The target is the organic hydroperoxide resistance transcriptional regulator from Rhodobacterales.

Target sequence: MTQAPDPSAPLPGAAATEPDAPLAATEALLCFNLYAASHAFIRLYAPYLERLSLTYPQFLVLLLLHEKDGQGVGEIGRALSMETNTLSPLLKRMQGAGLLDRVRSQADERRVEIRLTEVGRTRATEAAEVPGCIARDGGMTEERYHQSLATLRALRREIAETEARAQSRVEGDQR

Starting nanobody binder, numbered sequentially along the chain: QVQLQESGGGLVQPGGSLRLSCAASGTIFRLYAMGWYRQAPGKERELVASISSRGNTHYAESVEGRFTISRDNVKNTLYLQMNSLKPEDTAMYYCRDFLFDSWGQGTQVTVSS

Co-folded model of the target and the binder:
């Protein structure tokens, strides 16, 4: 990997990206490409979600509850990689919009379950249709979808394993 | 890319039953939600029932209690069991994959005496 292009260099100011041109430092980083791809993907959803009056995080909550209703706040947070201090206000706004209720579990009164209302069930079904609209418009093949999903899932596992190893080394060094 | 083929339609008397099948070709079937839609002459397609990849179901109010959607992830097949059929259930029925927005060609259900 090479250094990022120097904008003050004598290289042509209109130099396009060429096969042998050095990559900008961020373009070579996996972390930046994941960040950029995530933001670009979310932008594709924006016009569909605006018609449903949903933000992207609200959309994800509805998809999760469409798959399995009655989940706890902690379960939802783990599934969406979302901290409780971000998730709780989000759920309160969705409750105020009439999409879901927060109810105490009969099995454990300390546990709060999130359940869709009748309006919420309809909205969740509408939300479940949105990914297909984007896939159709984007022209992604089944093969490309499988390859991309497998790659992303493997990367997520590798990152999690790396985090676990780093934590074990920290604990071992403190002995 | 996902190809869907419906079968099981036909002519049936009011109160009768039919079972629709939708065979999916492709390997994505198990990943996401699928549904059955119907379209009567002169009307728009409407959702009849949907089922998530984990088996959670949703039904249109007009068919709840009479229709049952199910899926077989081994055979890659979606089903719609239709009981207590009424003349207003007469329509072309379509299977839909929600992930790629793929549709089958449809199977006709006609309920008449």
């Amino acid at each position: 990997m090479t250094q990022a292009p120097d904008p003050s260099a004598p290289l042509p100011g209109a130099a396009a990206t060429e096969p042998d041109a050095p990559l900008a430092a961020t373009e070579a980083l996996l972390c930046f490409n994941l960040y950029a791809a995530s933001h670009a993907f979310i932008r594709l959803y924006a016009p569909y979600l605006e018609r449903l009056s949903l933000t992207y995080p609200q959309f994800l909550v509805l998809l999760l509850l469409h798959e399995k209703d009655g989940q706890g706040v902690g379960e939802i947070g783990r599934a969406l990689s979302m901290e409780t201090n971000t998730l709780s206000p989000l759920l309160k706004r969705m409750q105020g919009a009439g999409l879901l209720d927060r109810v105490r579990s009969q099995a454990d009164e300390r546990r709060v379950e999130i359940r869709l209302t009748e309006v919420g069930r309809t909205r969740a079904t509408e939300a479940a249709e949105v990914p297909g609209c984007i896939a159709r418009d984007g022209g992604m093949t089944e093969e490309r979808y499988h390859q991309s999903l497998a790659t992303l899932r493997a990367l997520r596992r590798e990152i999690a394993e790396t985090e676990a190893r780093a934590q074990s080394r920290v604990e071992g060094d403190q002995r | 890319q996902v190809q869907l083929q419906e079968s099981g339609g036909g002519l049936v008397q009011p109160g009768g039953s039919l079972r629709l099948s939708c065979a999916a070709s492709g390997t994505i079937f198990r990943l996401y939600a699928m549904g059955w839609y119907r379209q009567a002459p002169g009307k728009e397609r409407e959702l009849v029932a949907s089922i998530s990849s984990r088996g959670n179901t949703h039904y249109a109010e007009s068919v709840e209690g009479r229709f049952t959607i199910s899926r077989d992830n081994v055979k890659n097949t979606l089903y719609l069991q239709m009981n207590s059929l009424k003349p207003e259930d007469t329509a072309m029925y379509y299977c839909r994959d929600f992930l790629f927005d793929s549709w089958g060609q449809g199977t006709q259900v006609t309920v008449s005496s």

All structures here, and all verdicts on whether binding rises, falls or holds, are computed rather than measured.

## Positions 54, 58 and 101

After R54->S, H58->D and D101->G, does the binder bind the target more or less avidly? More avidly, the model predicts. In CDR2, R54 sat beside the target's likewise positive K68, whereas serine hydrogen-bonds to the target's E67. H58 rested against the target's T125; aspartate hydrogen-bonds to it and forms a salt bridge with R121. In CDR3, glycine gives up a salt bridge with the target's R136. Better-matched charges in CDR2 plausibly outweigh that loss, and this mutant becomes the running best.

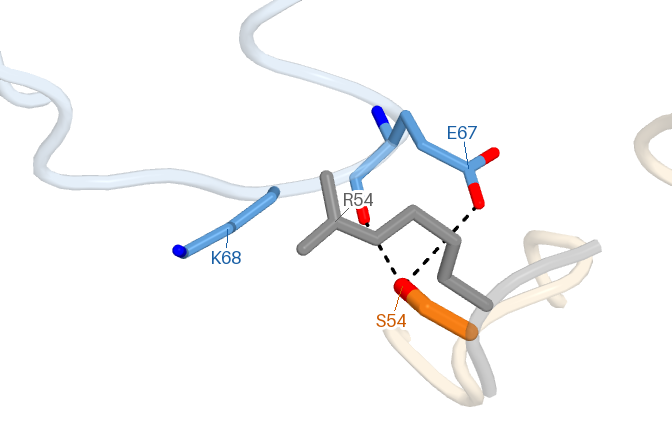
R54->S near the target's E67 and K68, with the old side chain gray, the new one orange and target residues blue. The close-ups each come from a single predicted structure, whose polar contacts are dashed; a bond that most other predictions lack is treated as absent in the text.

## Positions 53, 98 and 99

True or false: relative to the running best, S53->L, F98->P and L99->Y would favor binding. False; they are predicted to disfavor it strongly, and the mutant cannot be placed reliably. S53 hydrogen-bonded to the target's E67, F98 lay against A128 and E129 with a backbone bond to G132, and L99 touched Y145. Leucine has no hydroxyl and proline no backbone NH, so lost hydrogen bonds may contribute.

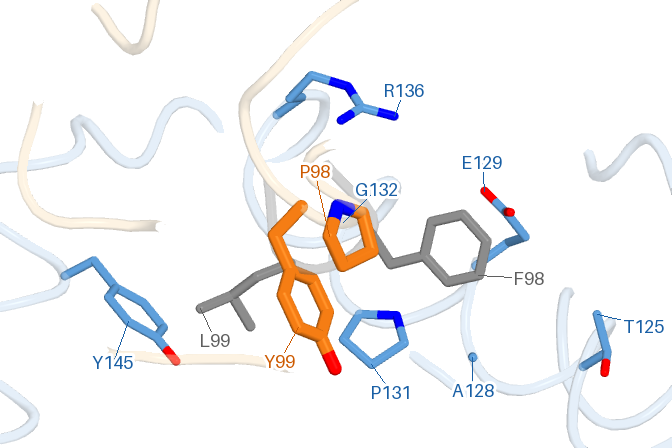
L99->Y and F98->P, with target residues including A128, E129, G132 and Y145.

## Positions 27 and 28

What do T27->Q and I28->N do to binding? They impair it severely in the prediction, leaving no trustworthy complex. Both original CDR1 residues engaged the target's E142 and H146, threonine through hydrogen bonds and isoleucine largely through packing. Polar asparagine may be a poor replacement for that greasy surface.

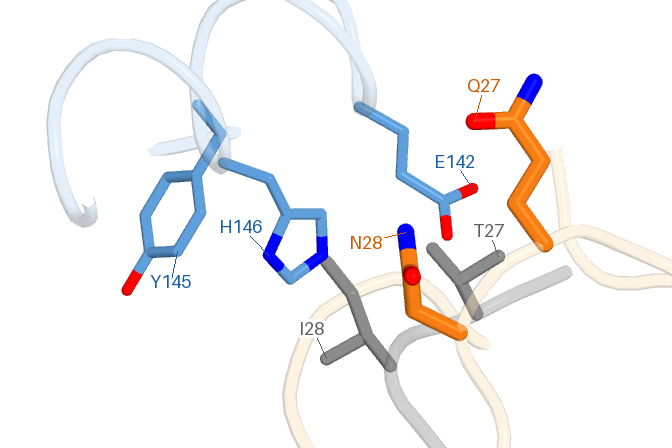
I28->N and T27->Q near the target's E142, Y145 and H146.

## Positions 32, 52 and 58

With Y32->M, S52->R and D58->Q, is binding more or less avid? Much less, the model suggests, and the binder's placement becomes uncertain. Y32 hydrogen-bonded to the backbone of the target's A128, S52 nestled against H66 and E67, and D58 paired with R121. The mutant drops a hydroxyl, adds bulk and removes a complementary charge, any of which could matter.

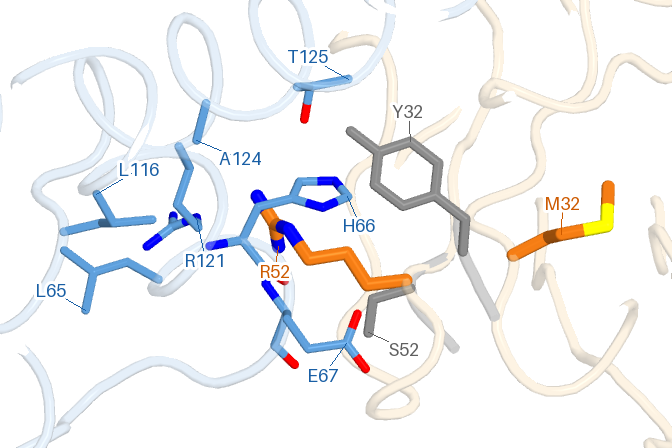
S52->R and Y32->M, with the mutant laid onto the earlier pose near the target's H66, E67 and R121.

## Positions 58 and 98

True or false: D58->V and F98->Y would strengthen binding. False; predicted binding weakens. Tyrosine preserves the phenylalanine's contacts with the target's A128, E129 and G132. Valine, however, loses the salt bridge to R121 and the hydrogen bond to T125, which it merely grazes. That makes the missing carboxylate the likelier cause, though neither substitution is tested alone.

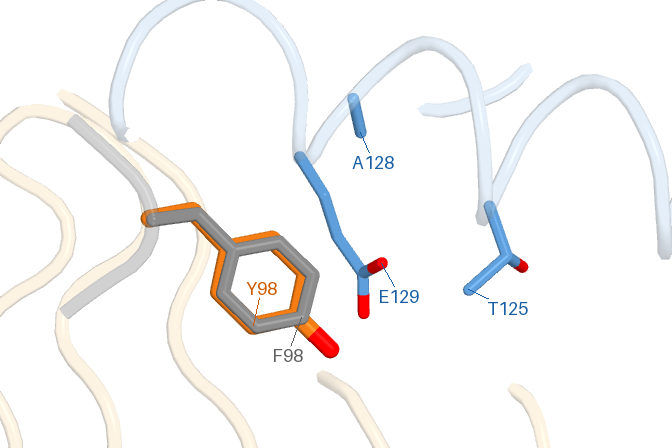
F98->Y beside the target's T125, A128 and E129.

## Positions 96, 99 and 101

How do R96->L, L99->E and G101->E affect binding? They are predicted to impair it greatly, and no dependable pose emerges. In CDR3, R96 formed a salt bridge with the target's E129, L99 leaned on Y145, and G101 just brushed G132. Removing a positive charge and adding two negative ones near E129 may create repulsion.

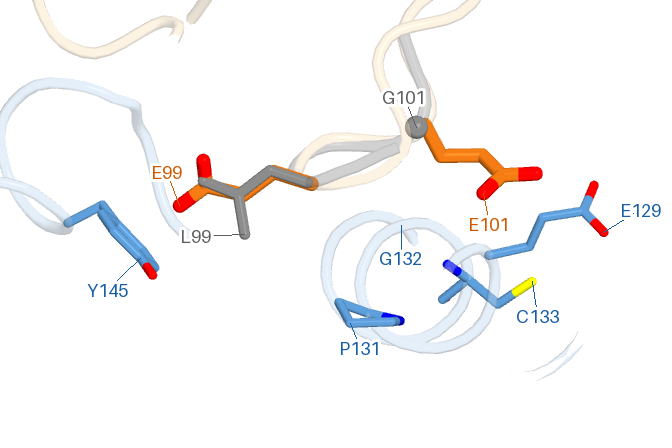
G101->E and L99->E, with the mutant superimposed on the earlier pose near the target's E129, G132 and Y145.

## Positions 29 and 50

After F29->S and S50->N, does the binder hold on more or less avidly? More avidly, by the model's estimate. S50 scarcely reached the target's H66 and T125, while the longer asparagine hydrogen-bonds to H66. Position 29 makes no lasting contact in either form. Elsewhere, the binder's R96 settles against the target's R136, L99 meets P131, and T27 loses its hydrogen bonds. The new bond to H66 may help, although much else shifts. This mutant is now the running best.

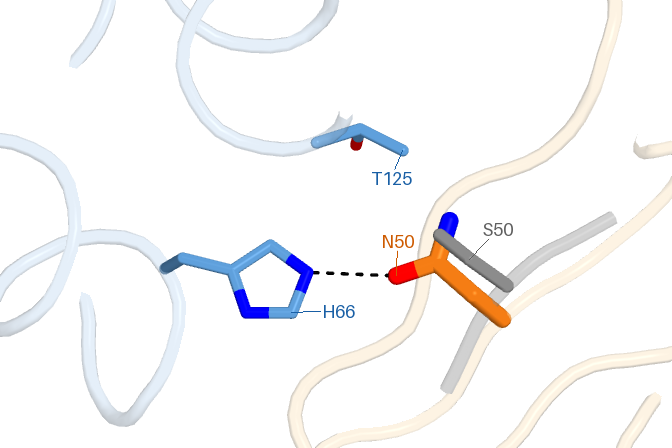
S50->N near the target's H66 and T125.

## Positions 27, 31 and 96

True or false: relative to the running best, T27->K, L31->F and R96->K would favor binding. True, according to the prediction. R96 had come to lie by the target's positive R136; lysine instead forms a salt bridge with E129, plausibly trading repulsion for attraction. Where T27 only skimmed the target's E142, K27 hydrogen-bonds to it through the backbone. Position 31 has no steady contact before or after. The binder's I28 also gains packing on Y145, and F98 and L99 gain backbone bonds to G132, though L99 leaves P131. All three substitutions are carried forward.

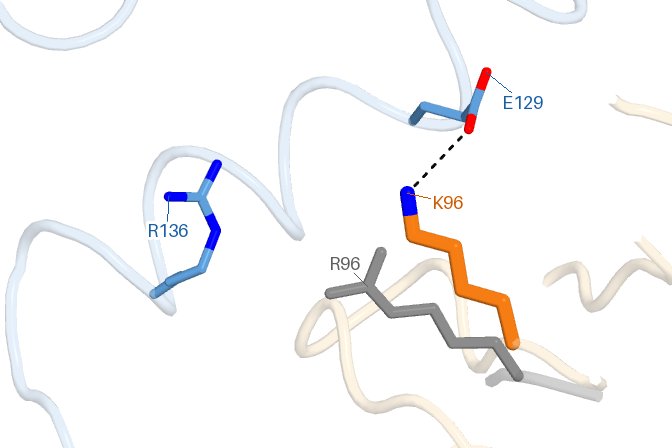
R96->K with the target's E129 and R136.

## Positions 32, 33 and 56

What do Y32->L, A33->S and N56->Q do to binding? They sharply impair predicted binding, and the model cannot settle on a complex. Y32 and N56 hydrogen-bonded to the target's backbone at A128 and H66, respectively, while A33 hardly met H66. Leucine cannot supply the tyrosine's bond, and glutamine may be too long to keep the asparagine's.

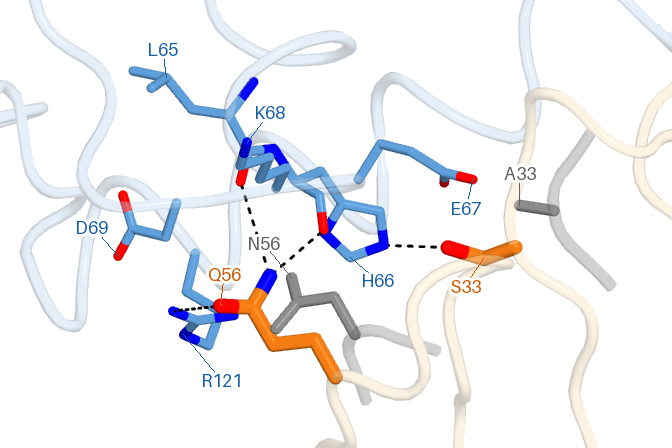
N56->Q and A33->S, with target residues including H66, E67 and K68.

## Positions 53, 56 and 98

Following S53->N, N56->D and F98->V, is binding more or less avid? Far less, the model predicts, with no convincing arrangement of the chains. S53 bonded to the target's E67, N56 to the H66 backbone, and F98 covered A128 and E129. Aspartate would bring a negative charge near E67, and valine offers less packing surface than a ring; either might hurt.

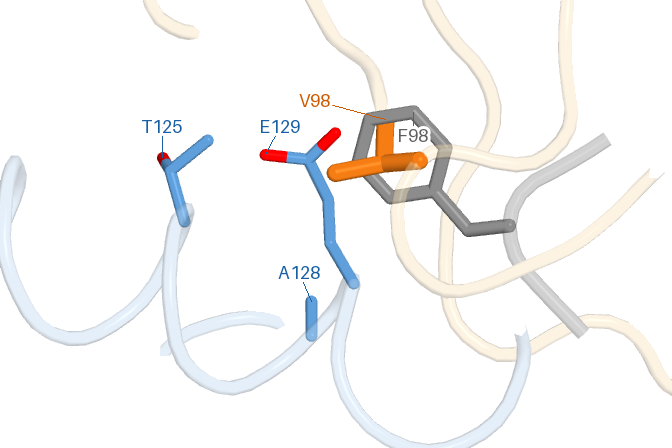
F98->V, with the mutant overlaid on the earlier pose beside the target's T125, A128 and E129.

## Positions 26, 52 and 98

True or false: G26->R, S52->N and F98->L would promote binding. False; they are expected to disfavor it heavily, and the pose is unresolved. G26 lightly touched the target's E142, S52 fitted against H66 and E67, and F98 against A128 and E129. Larger residues may crowd the first two sites, while leucine keeps the greasiness of F98 but lacks its flat face.

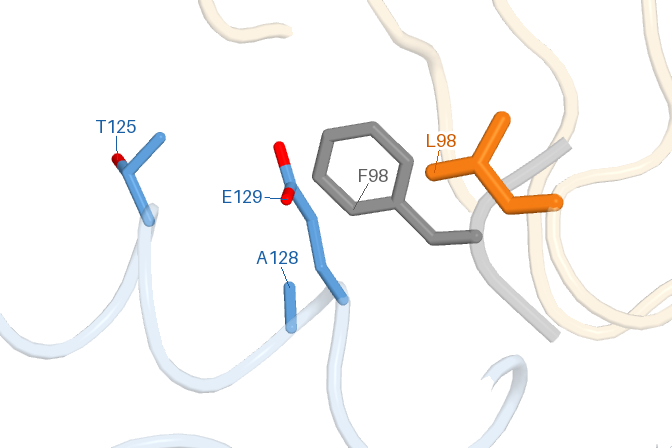
F98->L beside the target's T125, A128 and E129.

## Positions 28 and 100

What becomes of binding with I28->M and F100->V? It is greatly impaired in the prediction. I28 packed against the target's Y145 and H146, but methionine keeps only H146. F100 lay against E142 and Y145, whereas valine makes just glancing contact with G132, A135 and R136. Both positions lose Y145, suggesting that shape and reach matter here as well as hydrophobicity.

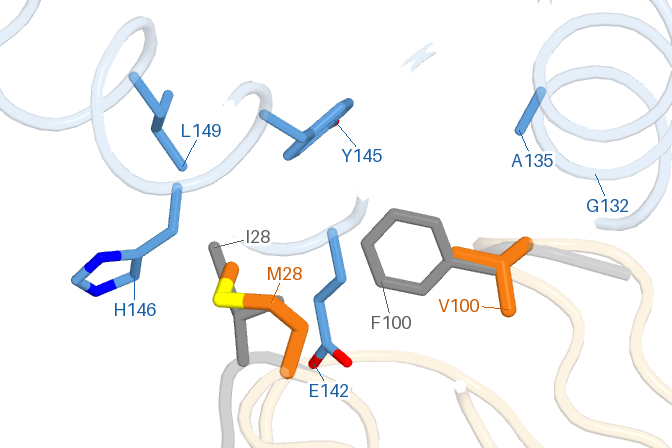
I28->M and F100->V, with target residues including E142, Y145 and H146.

## Positions 27, 32 and 52

After K27->T, Y32->I and S52->M, does the binder bind more or less avidly? Much less avidly, the calculation indicates, and it finds no secure placement. K27 bonded to the target's E142 through its backbone, and earlier designs tolerated threonine there. Suspicion therefore falls on losing the Y32 hydroxyl at the target's A128, or on forcing methionine into the serine's niche by H66 and E67.

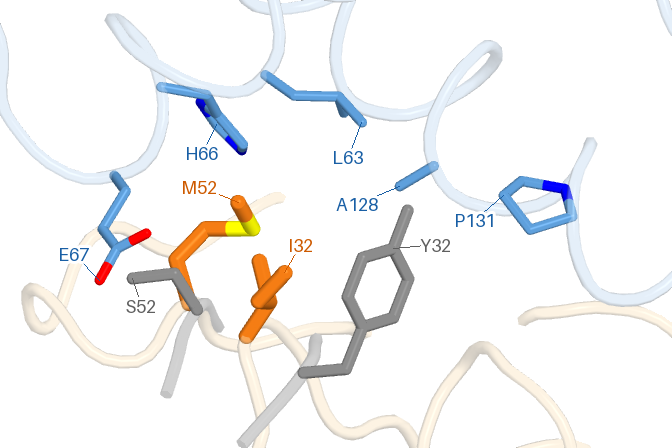
S52->M and Y32->I, with target residues including H66, E67 and A128.

## Positions 28 and 98

True or false: relative to the running best, I28->T and F98->G would favor binding. False; predicted binding falls steeply, with no credible bound structure. Threonine offers less nonpolar surface than I28 did to the target's Y145 and H146. Glycine removes the ring that covered A128 and E129, and may loosen the backbone that bonded to G132.

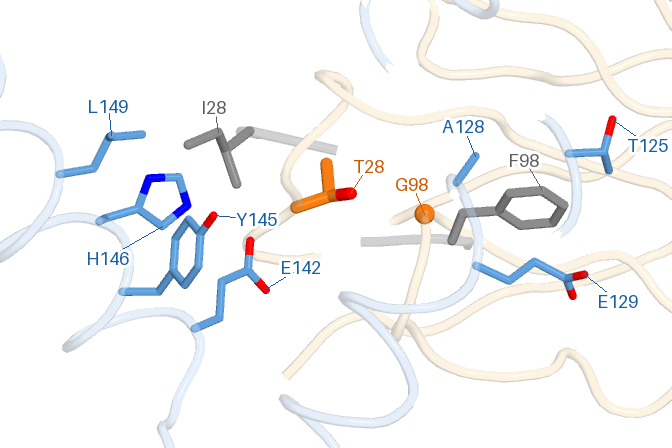
F98->G and I28->T, with the mutant laid onto the earlier pose near the target's A128, E129, Y145 and H146.

## Positions 32 and 101

What do Y32->E and G101->V do to binding? They are predicted to impair it badly, leaving the binder's position in doubt. Y32 both packed on and hydrogen-bonded to the target's A128, and glutamate is ill suited to either role. G101 made only faint contact with G132, so its contacts explain little.

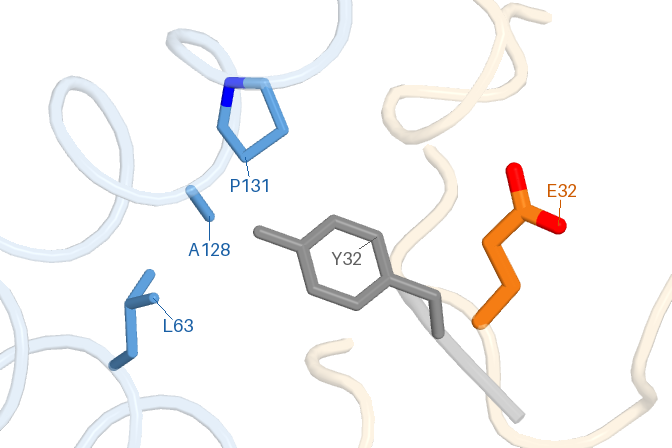
Y32->E, with the mutant superimposed on the earlier pose near the target's L63, A128 and P131.

## What the target wants

The overall best carries T27->K, F29->S, L31->F, S50->N, R54->S, H58->D, R96->K and D101->G. It is predicted to bind far better than the starting design, with a confidently modelled interface.

Final sequence: QVQLQESGGGLVQPGGSLRLSCAASGKISRFYAMGWYRQAPGKERELVANISSSGNTDYAESVEGRFTISRDNVKNTLYLQMNSLKPEDTAMYYCKDFLFGSWGQGTQVTVSS

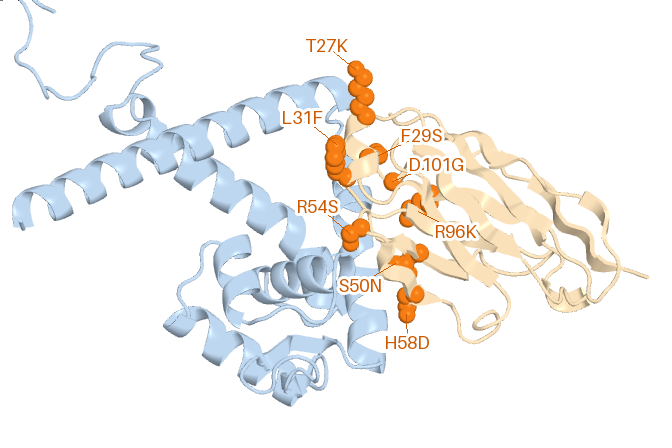
The final complex, with the target pale blue, the binder pale orange and side chains that differ from the start as orange spheres.

Since substitutions always came in groups, the preferences of single positions are inferences. Around the target's H66 and E67, the predictions favor compact, neutral hydrogen bonders in CDR2: asparagine at 50 and 56, and serine at 52, 53 and 54. They also favor complementary charges, with the binder's D58 facing R121 and its K96 facing E129, which framework Y37 also hydrogen-bonds.

Along the target's helices, they favor the binder's Y32 for its ring and hydroxyl at A128, and F98 over A128 and E129. Backbone bonds from F98 and L99 to G132, and from K27 to E142, accompany that packing, while I28, L99 and F100 gather around Y145.

The predictions argue against enlarging S52 or S53, removing the ring at 32, 98 or 100, making 28 polar, neutralizing 58 or 96, and placing positive side chains beside the target's K68 or R136.